# A nanobody at the loops of arsenate reductase

The surface this nanobody covered on bacterial arsenate reductase was made mostly of loops, with small, charged and hydrophobic side chains close together and a strand alongside.

Target sequence: MTNKTIYFLCTGNSCRSQMAEGWAKKYLGDQWNVYSAGIEAHGLNPNAVKAMNEAGIDISVQTSDIIDPAILNNADLVVTLCGDAADKCPMTPPHVKKEHWGFDDPAKAEGTEEEKWAFFLRVRDEIGGKIAQFANAK

Starting nanobody: QVQLQESGGGLVQAGGSLRLSCAASGTLSDYNAVGWYRQAPGKERELVAGIYYNGITLYADSVKSRFTISRDNAKNTVYLQMNSLKPEDTAVYYCAARLRGDPIEDYWGQGTQVTVSS

Residues are numbered sequentially along each chain, not by an antibody scheme. At the start, the binder's CDR1 met target Lys88, Cys89 and Met91, its CDR2 reached target Ile39 and Glu40, and its CDR3 lay by target Lys98 and His100. Its framework covered target Pro93 to His95.

All structures were predicted, and every effect came from comparing modelled interfaces rather than from measurement. Each trial changed the best binder so far, the incumbent, and its changes were carried forward only if it ranked higher.

## Around target Lys88 and His100

Trial 1 combined N54D in CDR2 with P103F in CDR3, ranked higher, and became the incumbent. Binder Asn54 had hydrogen-bonded to target Glu40; aspartate accepted a like charge there but formed a salt bridge with target Lys88. Proline had touched only target His100, whereas the broad phenylalanine ring also covered target Cys82, Gly83, Asp84 and Cys89. Either change could have supplied the gain.

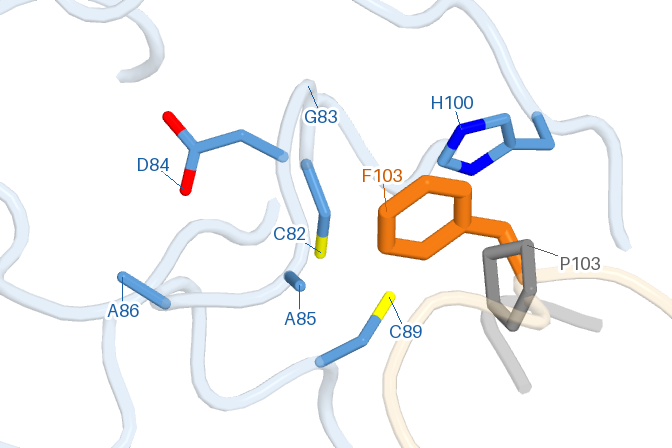
P103F by target Cys82, Gly83, Asp84, Cys89 and His100, with the old side chain gray, the new one orange and target residues blue. In every panel, a dashed line is a polar contact in that particular model; the description keeps to bonds found in a majority of the models.

Trial 2, Y53E with F103H, gave a far poorer predicted binder. Binder Tyr53 had rested on target Lys88 and hydrogen-bonded to the backbone of target Ala86, but glutamate found no stable partner. Histidine kept part of the phenylalanine's packing and bonded to the backbone of target Asp84. Reduced hydrophobic coverage at either position may have mattered.

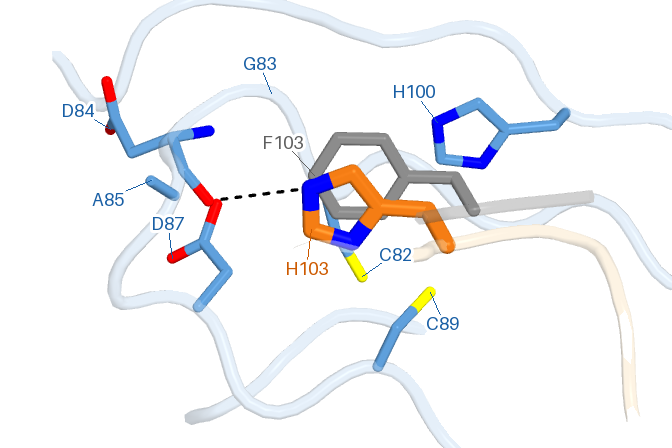
F103H beside target Cys82, Asp84, Cys89 and His100.

Trial 3 paired Y52K and Y59R in CDR2 and ranked far lower. Binder Tyr52 had lain against target Ile39, Lys88 and Pro90 and hydrogen-bonded to the backbone of target Met91, while binder Tyr59 only grazed target Pro69. The variant could not be placed reliably. Losing the better-connected tyrosine was the likelier cause, though not isolated here.

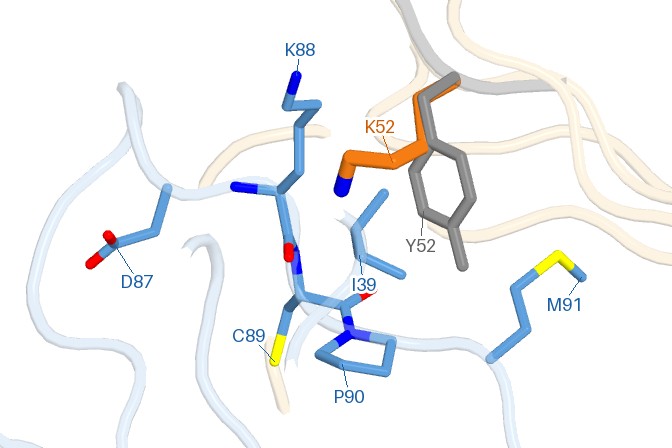
Y52K overlaid on the earlier pose, near target Ile39, Lys88, Pro90 and Met91.

## Target Lys98 and the loop through Asp87

Trial 4 made R98Q in CDR3, which ranked higher and was kept. The binder's arginine had held a positive charge close to target Lys98. Neutral glutamine only brushed that lysine and target Cys89, so the benefit probably came from relieving repulsion.

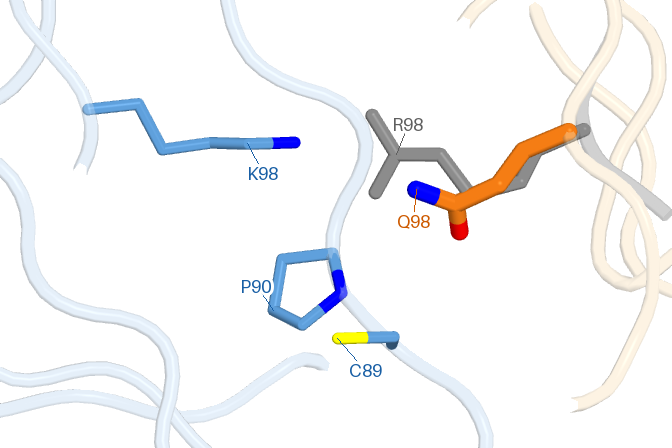
R98Q near target Cys89, Pro90 and Lys98.

In trial 5, Y53F produced a better predicted binder and a new incumbent. Removing the hydroxyl gave up the hydrogen bond to target Ala86, but the ring stayed on target Lys88 and now lay against target Asp87 too. Binder Leu58 also gained contact with target Met91. The ring's fit apparently counted for more than the bond.

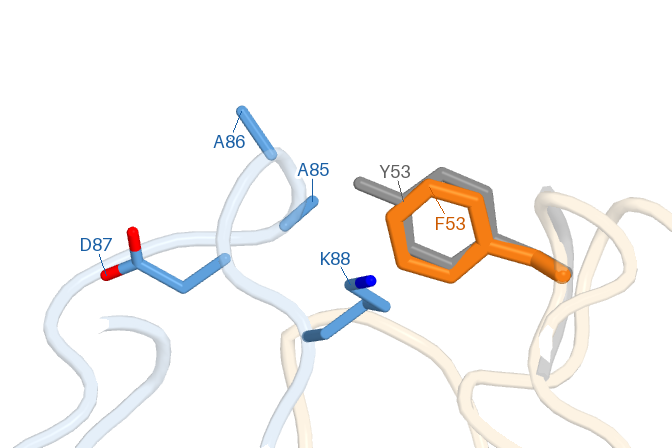
Y53F beside target Ala86, Asp87 and Lys88.

Trial 6, N32A in CDR1 with F103R, ranked far lower. Binder Asn32 had packed against target Cys89 and hydrogen-bonded to its backbone; alanine did neither. Arginine made backbone hydrogen bonds with target Asp84 and Lys98 but kept only target His100 of the ring's packing partners. Both losses could have contributed.

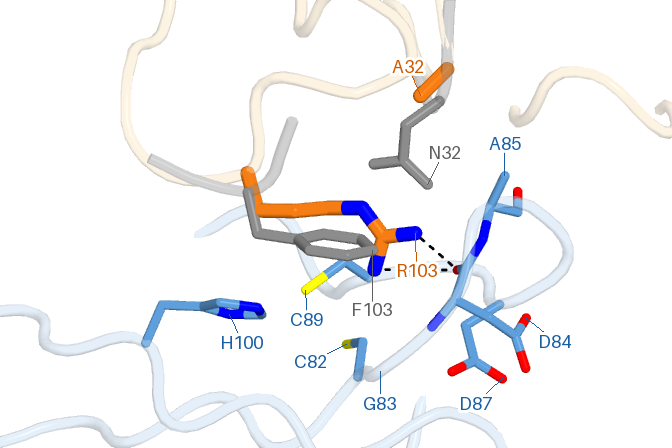
F103R and N32A, with target Cys82, Asp84, Cys89 and His100.

## The flanks at target Glu40 and Ala85

Trial 7 introduced I56M in CDR2 and ranked about level, so the incumbent stayed. Isoleucine had touched target Glu40, and the more flexible methionine touched target Ile39 instead, seemingly an even exchange.

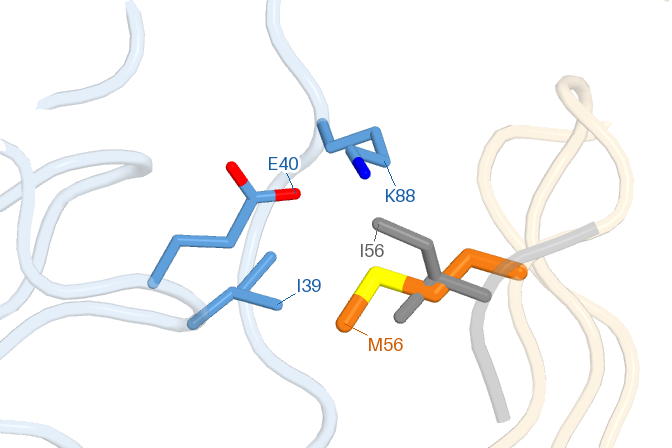
I56M beside target Ile39 and Glu40.

With G101R in CDR3, trial 8 yielded a poorer predicted binder. Glycine had skimmed target Asp84 and Ala85, and arginine made no lasting contact despite the nearby acid. Binder Arg100 and Phe103 each lost some packing, suggesting that the loop benefited from glycine's small size or backbone freedom.

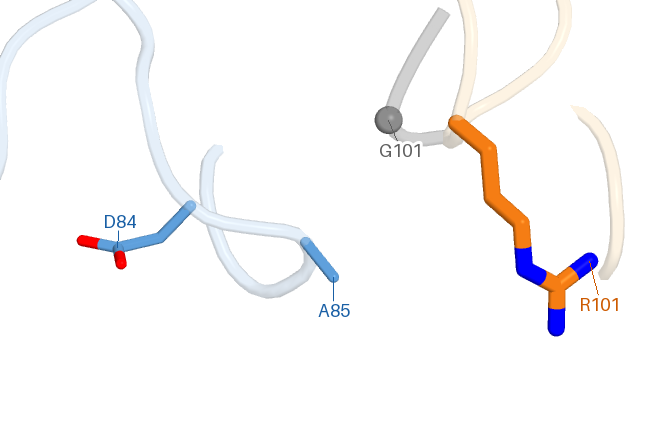
G101R near target Asp84 and Ala85.

Trial 9 tested F53P, which ranked far lower. Proline held neither of the ring's contacts with target Asp87 and Lys88, and binder Tyr52 shifted its packing from target Pro90 and Met91 to target Cys89. Besides removing the aromatic surface, proline may have distorted CDR2.

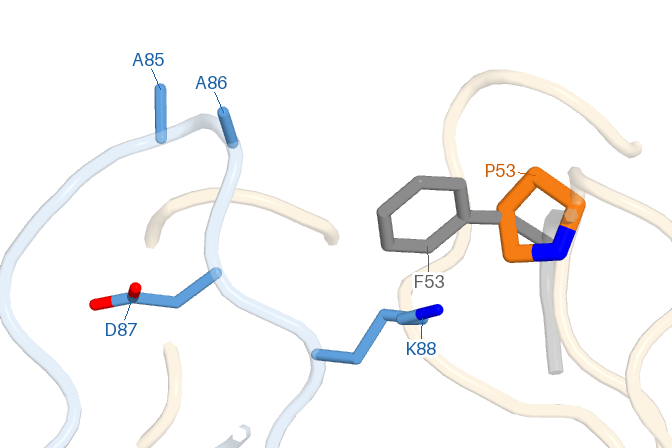
F53P beside target Asp87 and Lys88.

Trial 10 joined F53M to R100L in CDR3, and the result was a much poorer predicted binder. Methionine, although hydrophobic, did not settle where the ring had been. Binder Arg100 had packed against target Ala85 and hydrogen-bonded to its backbone; leucine, with no side-chain donor, hardly reached it. The two effects could not be separated.

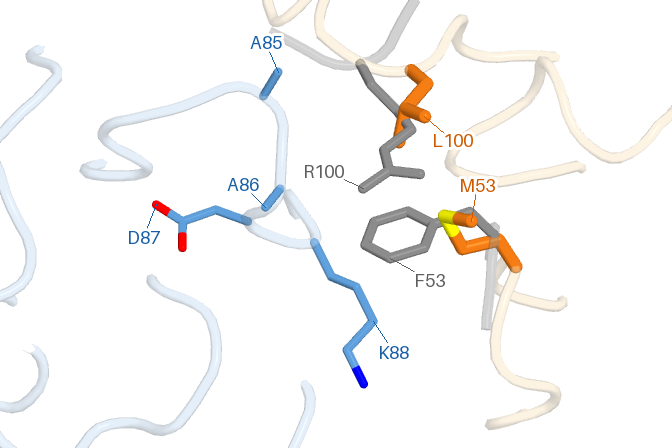
F53M and R100L along target Ala85 to Lys88.

D54E, in trial 11, ranked lower. Glutamate kept the salt bridge to target Lys88 and escaped the like charge of target Glu40, but lost aspartate's packing against the lysine. With charge unchanged, the shorter side chain probably fitted more snugly.

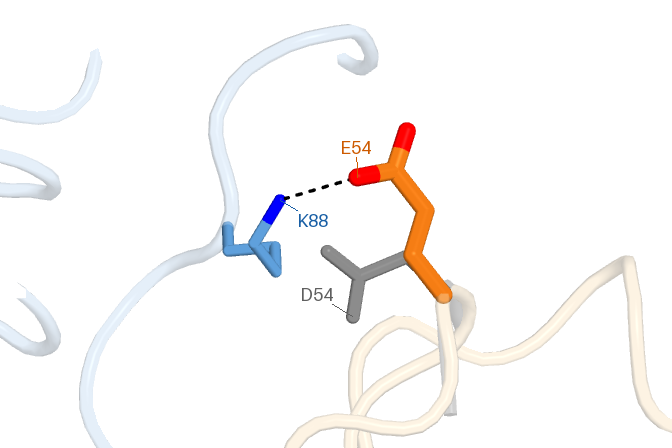
D54E beside target Lys88.

## Around target Cys89 and Met91

Trial 12 made Q98F, a poorer predicted binder. Where glutamine had made only glancing contacts, phenylalanine pressed against target Met91, but binder Tyr37 lost its own contact with that methionine. The added bulk may simply have displaced useful packing.

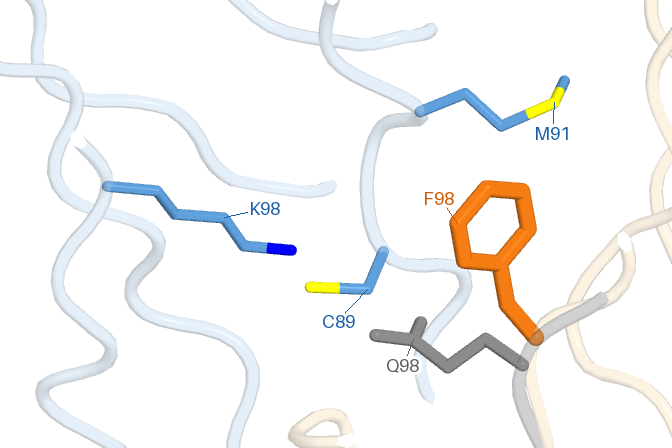
Q98F among target Cys89, Met91 and Lys98.

In trial 13, Y52T ranked far lower. The tyrosine had spanned target Ile39, Lys88, Pro90 and Met91, and without it no dependable binding pose emerged. Threonine also carries a hydroxyl, but presumably lacked the reach and ring surface to tie those residues together.

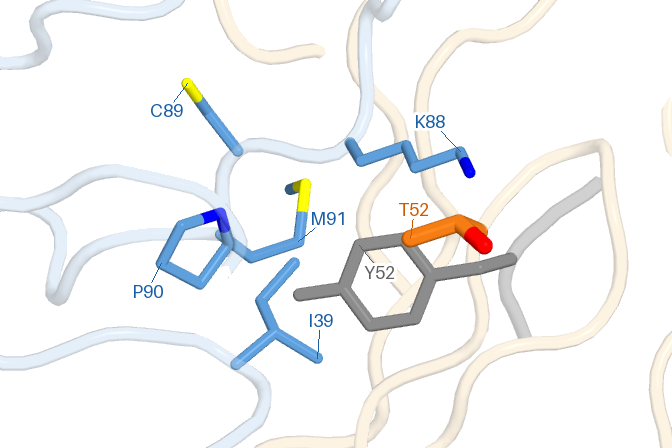
Y52T with target Ile39, Lys88, Pro90 and Met91.

Trial 14, N32S, was a far poorer predicted binder. Serine lost the hydrogen bond to the backbone of target Cys89 and only brushed that residue and target Asp87. Binder Tyr52, Phe53 and Leu58 each lost a contact too. Like alanine earlier, serine seemed too short to replace the amide.

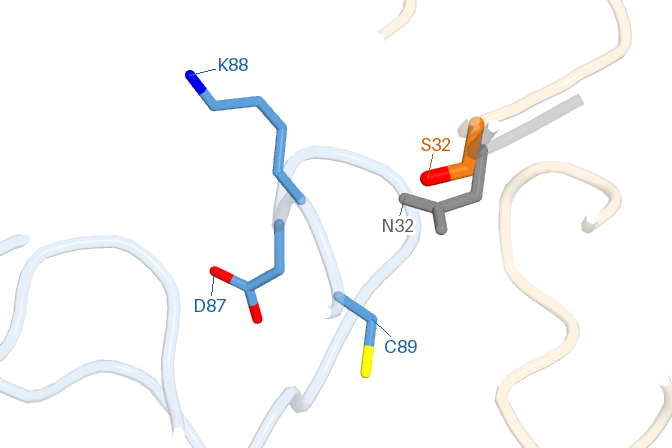
N32S near target Asp87, Lys88 and Cys89.

Trial 15 combined A33R in CDR1 with Y52L and ranked much lower. Both original side chains had touched target Met91, and the variant's placement was uncertain. Arginine may have crowded the alanine's space, while leucine offered neither tyrosine's ring nor its hydrogen bond.

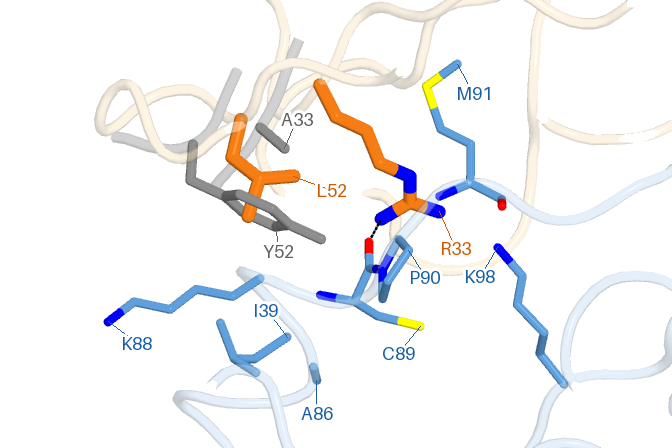
Y52L and A33R around target Ile39, Lys88, Pro90 and Met91.

## The loop from target Cys82 to Cys89

R100W and G101F together, in trial 16, gave a much poorer predicted binder. Tryptophan covered target Gly83, Asp84 and Ala85 but lacked arginine's hydrogen bond, and the phenylalanine replacing glycine found no steady partner. Binder Phe103 lost target Cys82, Gly83 and Asp84, so the new rings may have displaced an established one.

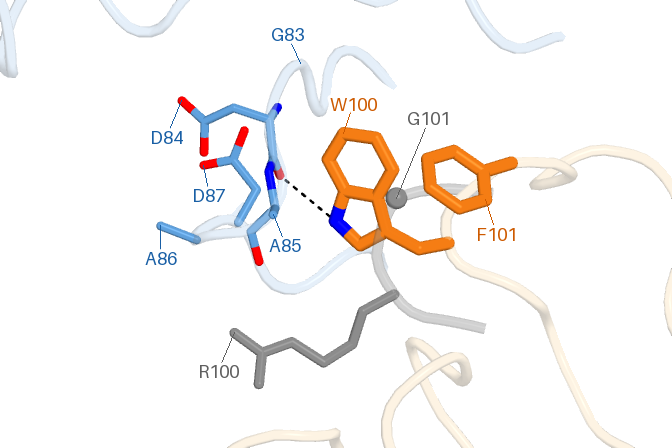
R100W and G101F beside target Gly83, Asp84 and Ala85.

Trial 17, R100L with F103L, ranked far lower. Neither leucine kept a stable contact, forfeiting both the bond to target Ala85 and the ring's broad packing. Hydrophobicity alone appeared insufficient for this pair of positions.

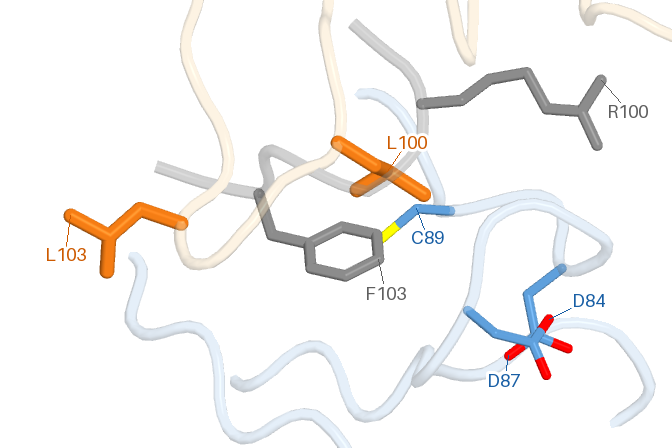
F103L and R100L near target Asp84, Asp87 and Cys89, with the old binder overlaid on the new pose.

Trial 18 paired N32Y and G35L in CDR1 and gave a far poorer predicted binder. The asparagine had bonded to target Cys89 and the glycine had lain just within reach of target Met91. No trustworthy pose was found, so crowding by either larger side chain remained only a possible explanation.

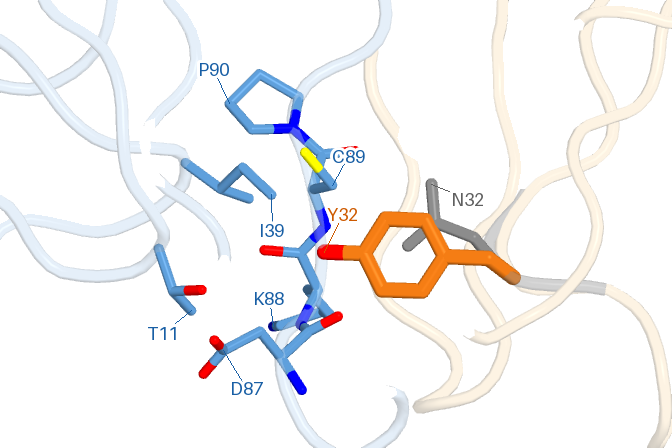
N32Y overlaid on the earlier pose, near target Asp87, Lys88, Cys89 and Pro90.

## The whole interface

The best design overall came from trial 5 and carried Y53F, N54D, R98Q and P103F. It ranked far higher than the start, with a confidently predicted interface.

Final nanobody: QVQLQESGGGLVQAGGSLRLSCAASGTLSDYNAVGWYRQAPGKERELVAGIYFDGITLYADSVKSRFTISRDNAKNTVYLQMNSLKPEDTAVYYCAAQLRGDFIEDYWGQGTQVTVSS

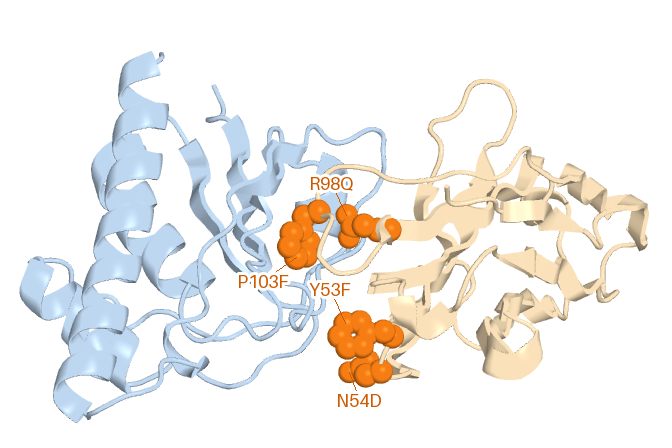
The final complex, target pale blue and binder pale orange, with side chains that differ from the start as orange spheres.

The predictions favored close coverage of the target loop from Cys82 to Met91. Single changes supported tyrosine at binder position 52, spanning target Ile39 and Lys88 to Met91; asparagine at 32, bonding to the backbone of target Cys89; phenylalanine at 53, against target Asp87 and Lys88; and a short acid, aspartate, at 54, paired with target Lys88. They also favored a neutral, modest glutamine at binder position 98 and glycine at 101, while 56 tolerated methionine.

Binder Phe103, between target Cys82 and His100, and binder Arg100, bonded to target Ala85, also looked valuable, although neither was changed alone. Binder framework residues Tyr37, Arg45, Leu47 and Trp108 covered target Met91 and Pro94 but went untested.

The predictions argued against placing a positive charge beside target Lys98, giving up the rings at binder positions 52 and 53, shortening binder Asn32, or adding bulk to CDR3 where a neighbor already packed against the target.